# Reading the interface between a nanobody and a Fur family regulator

The starting design is a nanobody (VHH) of 120 residues, and it has no well-defined resting place on its target, a Fur family transcriptional regulator from Ilumatobacteraceae. Every structure and effect described here is computed rather than measured.

Target sequence: MSRTPRGEPVTHHRLVGDPDIIHATVARHLAEAGQTYTANRRAVVAALIDARGPMTLPALLVSDSSLAQSSAYRCLAVLEEAGVVTRLTPGSDHAFFELAEEITGHHHHLVCEACGVVIDIVFPPEIEDQIDRGLTEVSAGIGFAPRRHTIDIFGRCSRCT

Starting design: EVQLVESGGGLVQAGGSLRLSCAASGFPVDSYDFYWYRQAPGKEREWVAAISKKGSTSYADSVKGRFTISRDNSKNTVYLQMNSLKPEDTAVYYCNVQVSLGIGLYLEYWGQGTQVTVSS

This is the structural model for those sequences.
């Protein structure tokens, strides 16, 4: 076997926090967007809370057999529009979905260009403050109202070097 | 070495049936979630069906009620039973394993595909 079954994670982002608090935060974001936190939307969010990383739509559907494909797709669209879910396309044919940083905490990504792995990282707060101030200043100078940012760092993971 | 080998494709008339097989080697089929995808010429691959390691199944809306995914652990094989076939089902069908290891890490394996052609 060319690859041993020891595909161990190196670093990771965990969804840290009380699921009840996460659901309450999601409900507030949906309400602000004029949307209802339906049973289907709650099921999608619950699956993302339980996931150890971003999920594809088929992975979501097989985790909760009560969701139809079109219903799950519509839920993800509403959740994404409301800023609850972020779509990732890290050099893969698949779109991946995770809870947005407003829900779980601010983080950034390392992306392996060879295998497509996405690793969540967190910068020190003082660096984040400097980034936020710089982005705000530049945006104000050109009449842009920023809502969020991400930093994707492309390279090779230890398995691909 | 992990390998997925699809078979069972062919030419069939509309309304007919086919059973696709995905023979897996290098790991037990009941240890991971398995997926069937298909790709018609000039189109994006689209998901068709899934079976979880626990045996739960799910289907794309376009095939629900006509297709059934299953597995046989003794043969280390995943199946796709396709009934009431339509010309729109014409595609190369792929077996796929997607393993999320958390933290944005995943493993993905594809078979070579098997052609299904449904004539009207």
């Amino acid at each position: 076997m060319s690859r041993t079954p020891r595909g161990e994670p190196v670093t990771h982002h965990r969804l840290v926090g009380d699921p009840d608090i996460i659901h309450a935060t999601v409900a507030r974001h949906l309400a602000e967007a004029g949307q209802t936190y339906t049973a289907n939307r709650r099921a999608v969010v619950a699956a993302l809370i339980d996931a150890r990383g971003p999920m594809t739509l088929p992975a979501l559907l097989v985790s909760d057999s009560s969701l139809a494909q079109s219903s799950a797709y519509r839920c993800l669209a509403v959740l994404e529009e409301a800023g609850v879910v972020t779509r990732l396309t890290p050099g893969s044919d698949h779109a991946f979905f995770e809870l947005a940083e407003e829900i779980t905490g601010h983080h950034h990504h390392l992306v392996c260009e060879a295998c497509g792995v996405v690793i969540d990282i967190v910068f020190p707060p003082e660096i984040e403050d400097q980034i936020d101030r710089g982005l705000t200043e530049v945006s104000a100078g050109i009449g842009f109202a920023p809502r969020r940012h991400t930093i994707d760092i492309f390279g090779r993971c230890s398995r691909c070097t | 070495e992990v390998q997925l080998v699809e078979s069972g494709g062919g030419l069939v008339q509309a309304g007919g049936s086919l059973r696709l097989s995905c023979a897996a080697s290098g790991f037990p089929v009941d240890s991971y979630d398995f997926y069937w995808y298909r790709q018609a010429p000039g189109k994006e691959r689209e998901w068709v069906a899934a079976i979880s390691k626990k045996g739960s199944t799910s289907y794309a809306d376009s095939v629900k009620g006509r297709f059934t995914i299953s597995r046989d652990n003794s043969k280390n094989t995943v199946y796709l039973q396709m009934n009431s076939l339509k010309p729109e089902d014409t595609a190369v069908y792929y077996c796929n394993v997607q393993v999320s290891l958390g933290i944005g890490l995943y493993l993905e394996y594809w078979g070579q595909g098997t052609q299904v052609t449904v004539s009207s």

Residues are numbered sequentially along each chain, not by an antibody scheme, and CDR1, CDR2 and CDR3 are the nanobody's binding loops. Each step is made on the best design so far, the current lead, and compared with it.

## Step 1: I103K

Q: Rate I103K, in CDR3: helps, hurts, or neutral?

A: Neutral, by prediction. Ile103 has no reliable contacts in the starting design, and the new lysine only grazes the target's Arg52. Both side chains are positive, so there is probably little to gain. The starting design remains the current lead.

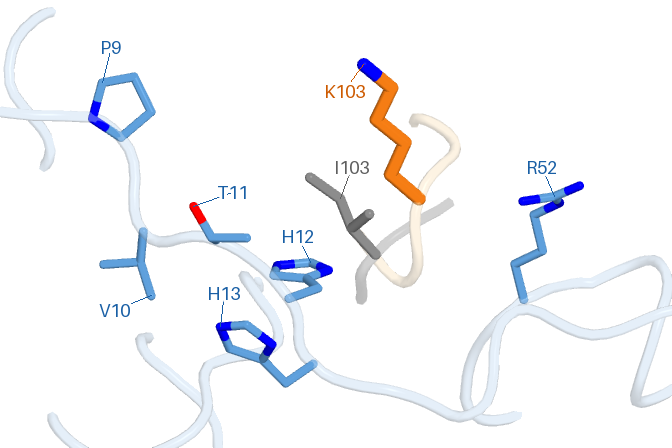
I103K with the target's His12, His13 and Arg52; close-ups show the old side chain in gray, the new one in orange and target residues in blue. Throughout, dashed lines are the polar contacts of just the one model drawn; the discussion ignores those that don't recur across predictions.

## Step 2: Y35R

Q: Does Y35R, in CDR1, represent an improvement in binding to the target?

A: No, a predicted regression, and it is dropped. The binder cannot be placed reliably with either tyrosine or arginine here, so contacts do not explain the loss.

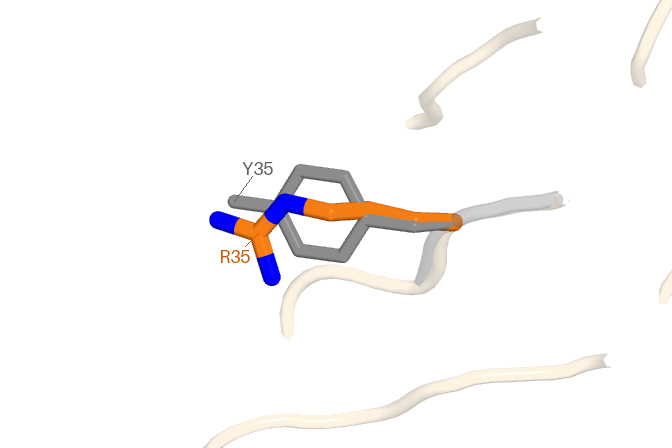
Y35R, with the old binder laid onto the new pose.

## Step 3: S58N

Q: Can you tell whether binding gets worse or better with S58N, in CDR2?

A: Far better, the prediction says. With serine the binder has no settled position; with asparagine it finds one. Asn58 hydrogen-bonds to the backbone of the target's Leu61 and Leu67 and rests against Leu61. Its amide reaches farther than a serine hydroxyl and offers separate donor and acceptor groups, which plausibly suits this stretch of backbone. The variant becomes the current lead.

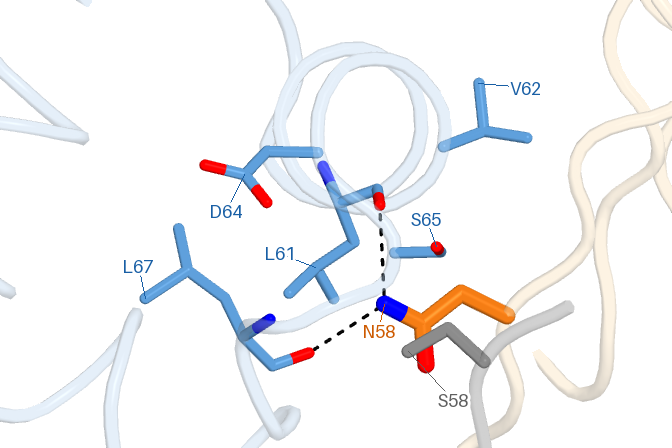
S58N with the target's Leu61, Val62, Ser65 and Leu67.

## Step 4: A50L and T57K

Q: Do A50L and T57K, both in CDR2, reduce the binder's affinity for the target?

A: Yes, predicted affinity falls sharply. In the current lead, Ala50 sits against the target's Val62, while Thr57 brushes the target's Val62 and Ser65. The variant loses its defined pose and is discarded. Leucine may be too bulky where a methyl group fits, but its effect cannot be separated from that of the lysine.

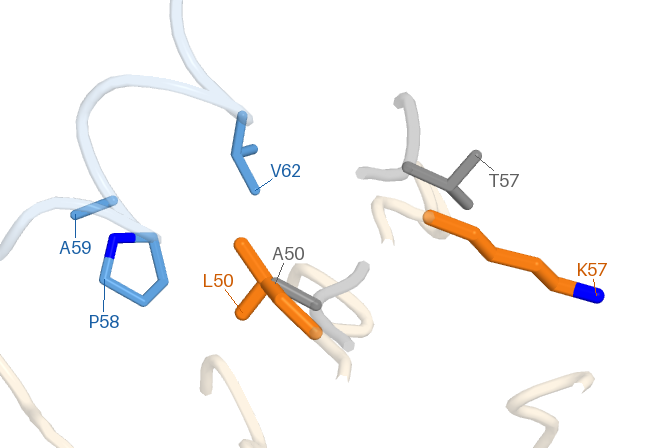
A50L and T57K with the target's Pro58, Ala59 and Val62.

## Step 5: N58G

Q: Rate N58G, in CDR2: helps, hurts, or neutral?

A: It is predicted to hurt badly. Glycine has no side chain to take over the bonds to the backbone of the target's Leu61 and Leu67, and the binder's placement becomes uncertain again. This supports reading Asn58 as an anchor, and it stays.

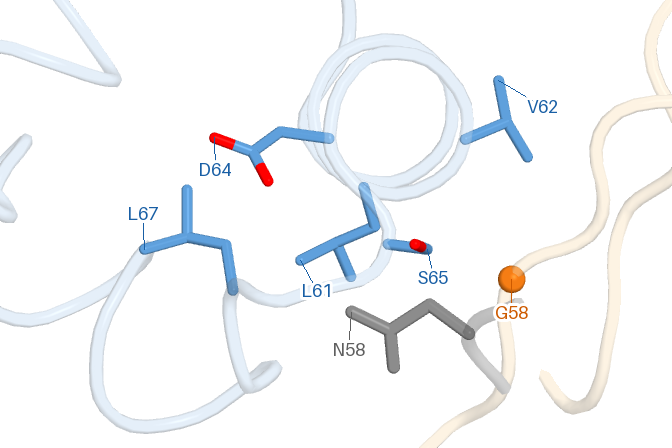
N58G with the target's Leu61, Val62, Ser65 and Leu67.

## Step 6: Y35D

Q: Does Y35D, in CDR1, improve binding to the target?

A: No, a large computed regression. The binder's Tyr35 lies against the target's Pro58 and Ala59, a small nonpolar patch of the kind an aromatic ring covers well. Aspartate is short and charged, presumably a poor match, and no clear pose survives. Tyr35 is retained.

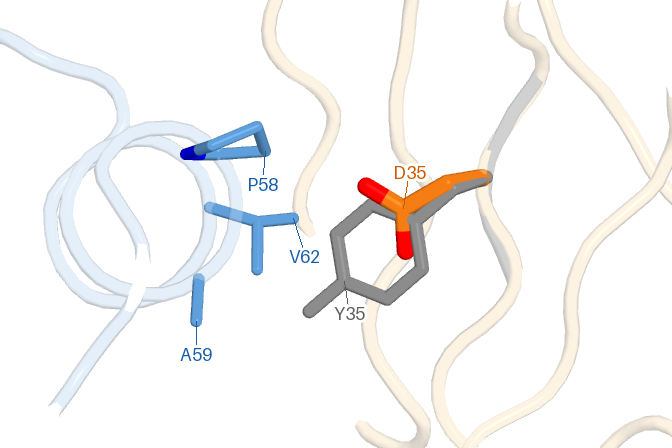
Y35D laid onto the earlier design's pose, with the target's Pro58, Ala59 and Val62.

## Step 7: S100T and L105A

Q: Does binding get worse or better with S100T and L105A, both in CDR3?

A: Better, as modelled. Neither serine nor threonine at position 100 holds a steady contact, and alanine gives up Leu105's faint touch on the target's His12 and Ile119. The binder shifts, and its Trp110 leaves the target's His94. These contacts do not explain the gain, and neither replacement can be credited alone. Both pass into the current lead.

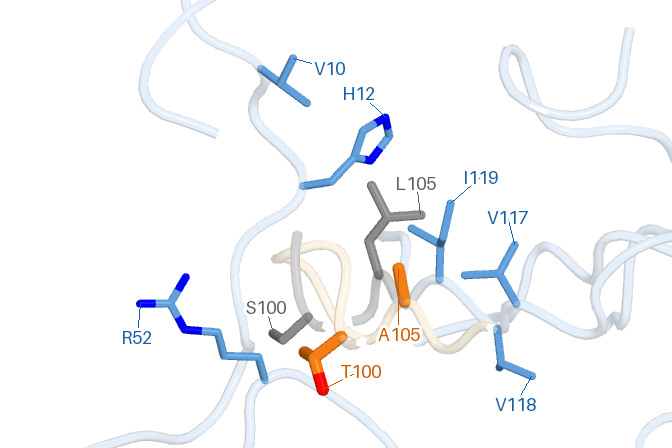
S100T and L105A with the target's Val10, His12, Arg52 and Ile119.

## Step 8: T100D

Q: Does T100D, in CDR3, reduce the binder's affinity?

A: Yes, affinity is expected to decrease. Neither threonine nor aspartate engages the target consistently here, so the contacts leave the cause open. The current lead keeps Thr100.

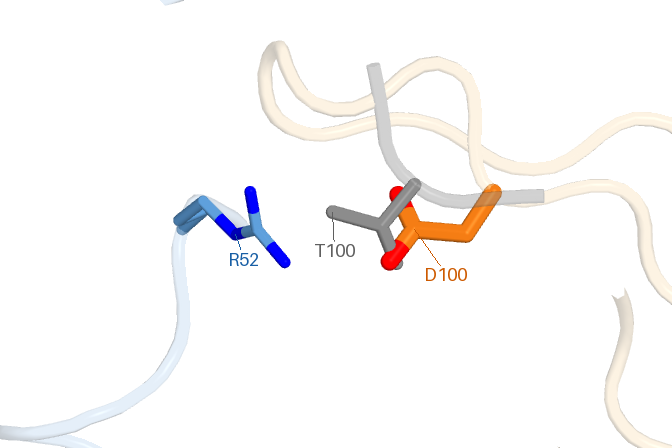
T100D with the target's Arg52.

## Step 9: N58P

Q: Rate N58P, in CDR2: helps, hurts, or neutral?

A: Hurts, by prediction. Proline nestles against the target's Leu61 and Val62 but lacks asparagine's hydrogen bonds to the Leu61 and Leu67 backbone. The binder's Ala50 also leaves the target's Val62, and the binder's Asp61 loses its bonds to the target backbone at Gln69 and Ser70.

In exchange, the binder's Tyr35 meets the target's Val62, its Tyr37 hydrogen-bonds to the target's His94, and its Gln98 leans on the target's Thr56. Together with proline's own packing, this may explain why the loss is milder than with glycine. Asn58 stays.

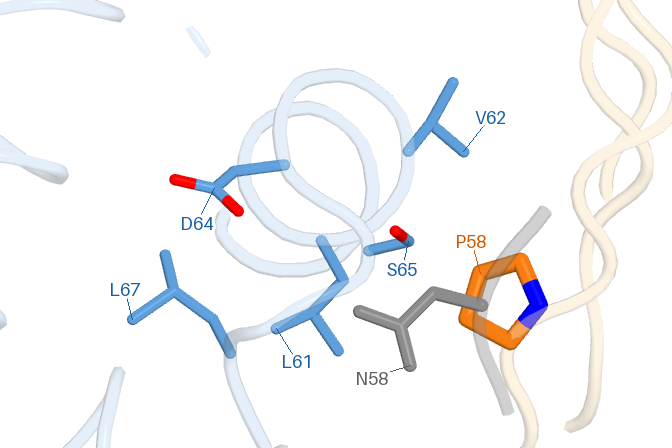
N58P with the target's Leu61, Val62, Ser65 and Leu67.

## Step 10: S52T

Q: Is the S52T variant, altered in CDR2, an improvement in binding?

A: No, predicted binding is much worse, and serine is kept. Both side chains touch the target's Val62, but with threonine the binder's Asn58 loses its packing against the target's Leu61 and its bond to the Leu67 backbone. The binder's Asp61 also lets go of the target's Gln69 backbone. The extra methyl group may push a closely fitted surface out of register.

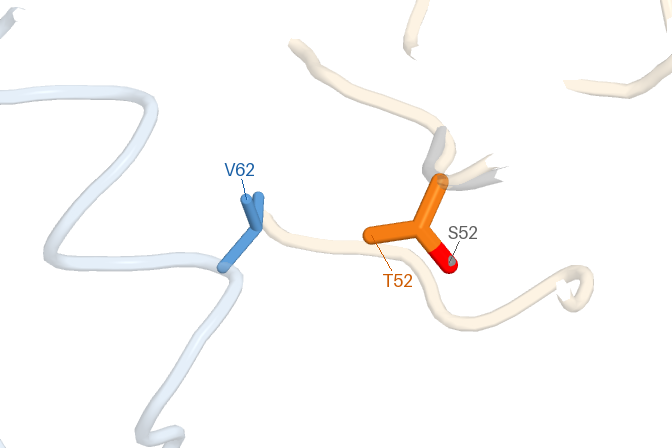
S52T with the target's Val62, the old binder laid onto the new pose.

## Step 11: N58G

Q: Can you tell whether binding gets worse or better with N58G, now that the current lead carries Thr100 and Ala105?

A: Far worse in the prediction, as before. Asn58 here bonds to the target backbone at Leu61 and Leu67 and presses on the target's Leu61 and Ser65. With glycine there is no dependable pose, so the altered CDR3 apparently cannot stand in for this anchor. The replacement is rejected.

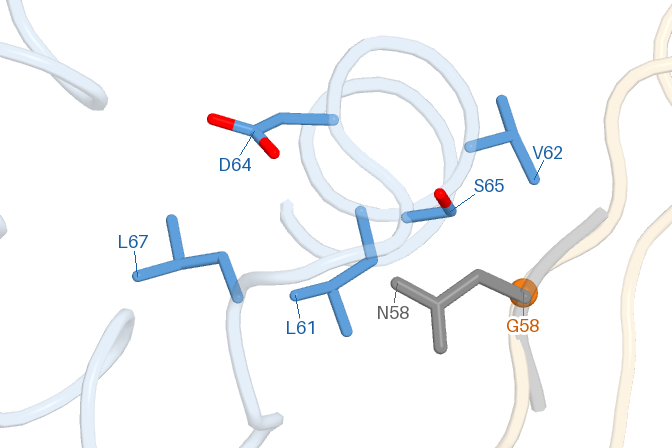
N58G with the target's Leu61, Asp64, Ser65 and Leu67.

## Step 12: Y35K

Q: Does Y35K, in CDR1, reduce affinity for the target?

A: Yes, computed affinity drops steeply. Without the tyrosine ring over the target's Pro58 and Ala59, the binder fails to settle. A positive side chain fares as poorly as the negative one, suggesting that this patch suits neither charge. Tyr35 stays.

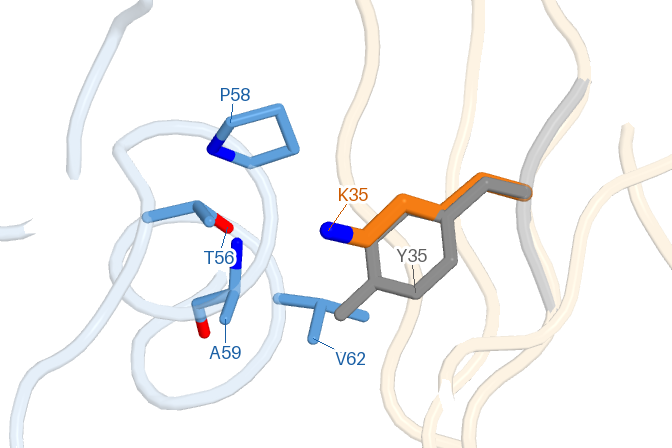
Y35K laid onto the earlier design's pose, with the target's Thr56, Pro58, Ala59 and Val62.

## Step 13: Y35W

Q: Rate Y35W, in CDR1: helps, hurts, or neutral?

A: It is expected to hurt greatly. Tryptophan is aromatic and uncharged, yet the pose that sets Tyr35 on the target's Pro58 and Ala59 gives way to uncertainty. Size and shape probably matter too, with the fused rings too large for the space. The current lead is unchanged.

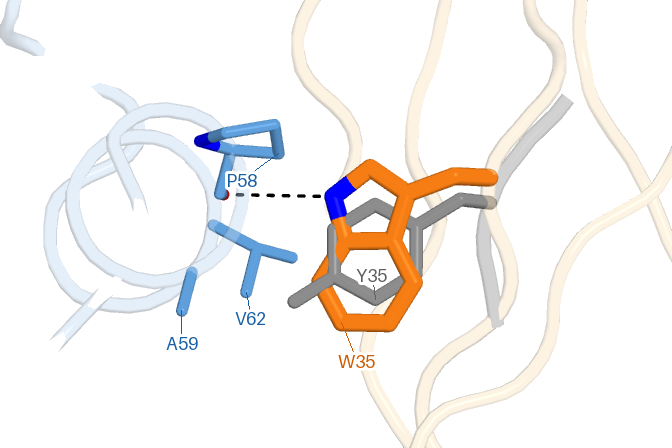
Y35W with the target's Pro58, Ala59 and Val62.

## Step 14: I103P

Q: Does I103P, in CDR3, represent an improvement in binding?

A: Yes, a predicted improvement. Ile103 rests on the target's His13, whereas proline, in a shifted pose, skims the target's Arg14, Arg52, Gly53, Glu98 and Asp120. The firmer gains lie elsewhere: the binder's Gln98 settles against the target's Thr56 and Phe96, and its Thr100 against the target's Gly53.

The price is the loss of hydrogen bonds to the target backbone, from the binder's Asn58 to Leu67 and from its Asp61 to Gln69 and Ser70. Proline restricts the backbone in a way that isoleucine and lysine do not, so it may act by shaping the loop. Pro103 joins the current lead.

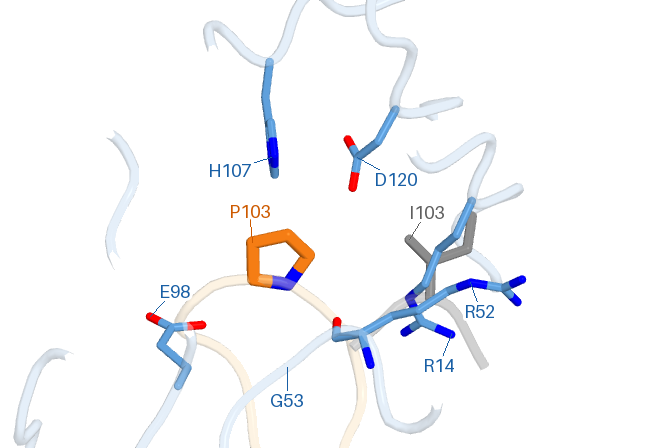
I103P with the target's Arg14, Arg52, Gly53, Glu98 and Asp120, the old binder laid onto the new pose.

## Step 15: L101I and Y106D

Q: Does binding get worse or better with L101I and Y106D, both in CDR3?

A: Worse, as modelled. Tyr106 covers the target's nonpolar Pro54, Leu88 and Phe96, while aspartate only just reaches Phe96. Isoleucine loses Leu101's light touch on the target's His12.

The binder moves, and its Gln98 loses a hydrogen bond to the target's Thr56 and its packing on Thr56 and Phe96. Its Asn58 and Asp61 regain bonds to the target backbone at Leu67 and Gln69 respectively, and Asp61 also rests on Gln69. Losing the ring is a plausible cause of the decline, though neither replacement is tested alone. Both are dropped.

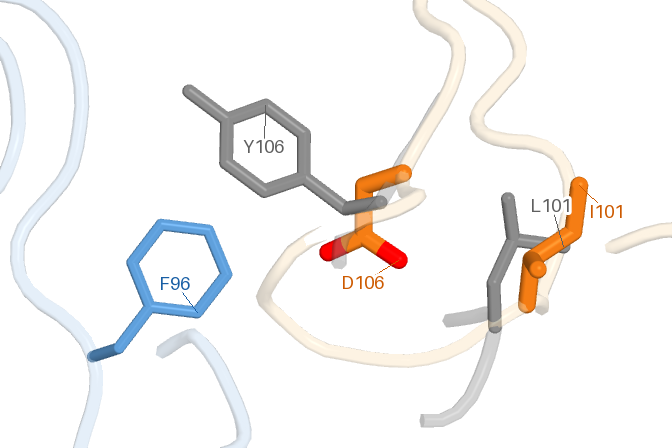
L101I and Y106D with the target's Phe96, the old binder laid onto the new pose.

## Step 16: Y35W and G102Y

Q: Do Y35W in CDR1 and G102Y in CDR3 reduce the binder's affinity?

A: Yes, predicted affinity decreases greatly. In the current lead, Tyr35 covers the target's Pro58 and Ala59, and Gly102 passes close to the target's Arg14, Arg52, Gly53, Pro54 and Glu98. The variant has no trustworthy placement and is set aside. Y35W is very damaging alone in step 13 and could account for this, so little can be concluded about G102Y.

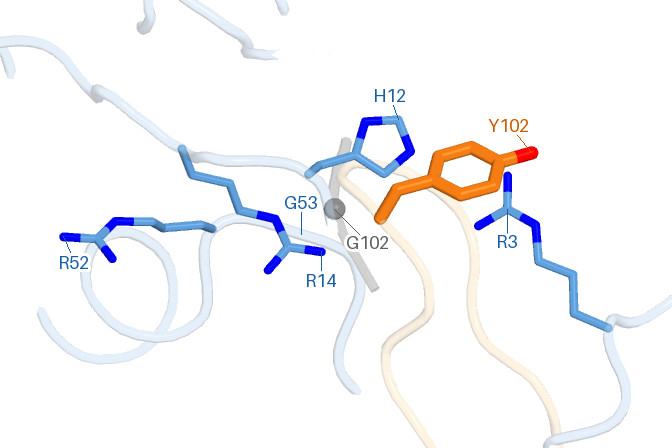
G102Y laid onto the earlier design's pose, with the target's His12, Arg14, Arg52 and Gly53.

## Step 17: S56N

Q: Rate S56N, in CDR2: helps, hurts, or neutral?

A: Neutral, as computed. Ser56 brushes the target's Val62, whereas asparagine hydrogen-bonds to the target's Asp64. Meanwhile, the binder's Trp110, back against the target's His94 in the current lead, loses that contact. Gain and loss may cancel, and the replacement is not adopted.

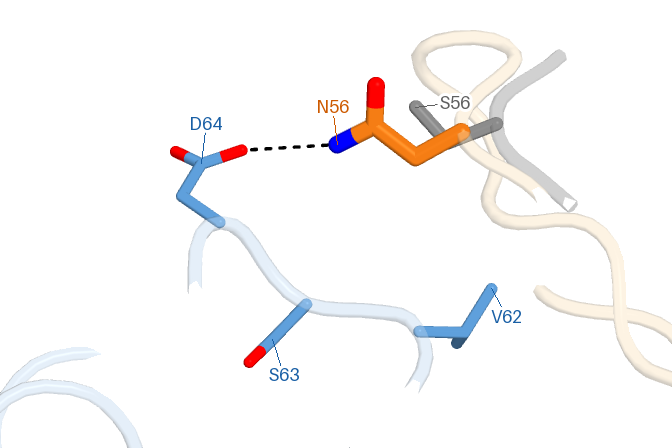
S56N with the target's Val62, Ser63 and Asp64.

## Step 18: E108D

Q: Does E108D, in CDR3, improve binding to the target?

A: No; predicted binding is about the same. Glutamate and aspartate both hydrogen-bond to the target's His94 and lie against its Phe96, so the shorter acid appears to do the same job. Glu108 stays.

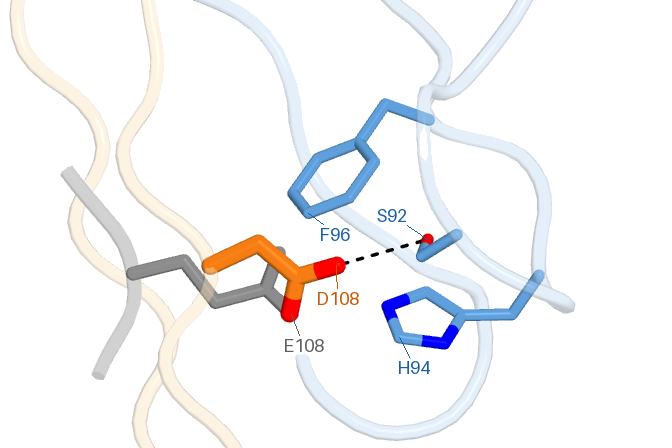
E108D with the target's Ser92, His94 and Phe96.

## The design with S58N, S100T, I103P and L105A

The best design overall is the one from step 14, which carries these replacements. It is predicted to bind far better than the start, although confidence in its modelled interface is only moderate.

Final design: EVQLVESGGGLVQAGGSLRLSCAASGFPVDSYDFYWYRQAPGKEREWVAAISKKGSTNYADSVKGRFTISRDNSKNTVYLQMNSLKPEDTAVYYCNVQVTLGPGAYLEYWGQGTQVTVSS

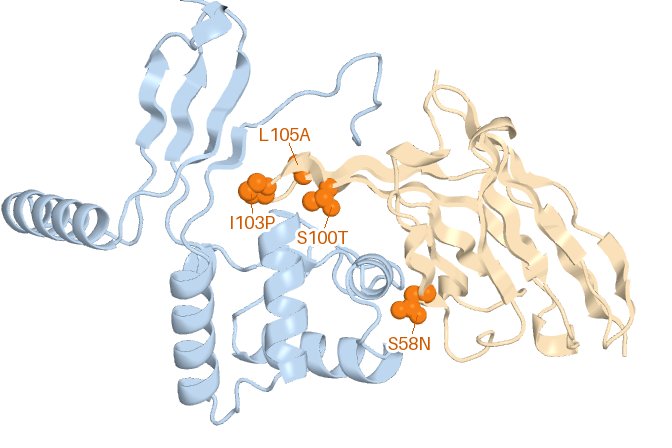
The whole final complex, with the target pale blue, the binder pale orange and the side chains that differ from the start as orange spheres.

## What this target wants from a binder

Along the target's stretch from Pro58 to Val62, the predictions favor a close fit. The clearest preference is for asparagine at binder position 58, whose amide bonds to the target's Leu61 backbone. They also favor tyrosine at position 35, over the target's Pro58 and Ala59, and small side chains against the target's Val62: serine at 52 and, less certainly, alanine at 50.

In CDR3, the predictions favor proline at 103, perhaps for loop shape, and Thr100 with Ala105 as a pair. The binder's Gln98 and Thr100 offer polar groups to the target's Thr56 and Pro54 backbone respectively, and its Gly104 backbone bonds to the target's Glu98. An aromatic ring at 106 appears to suit the target's Pro54, Leu88 and Phe96, while either acidic side chain at 108 serves the target's His94.

The framework adds contacts that no step tests. The binder's Trp47 lies on the target's Pro58, Leu61 and Gln69, and its Tyr37 and Trp110 on the target's His94. Backbone groups of its Arg45 and Asp61 bond to the target's Asp93 and Gln69 respectively, while its Glu44 sits near the like charge of Asp93, a possible liability.

The predictions disfavor charged residues or tryptophan at binder position 35, serine, glycine or proline at 58, threonine at 52 and aspartate at 100. They also disfavor A50L with T57K and L101I with Y106D, though only as pairs.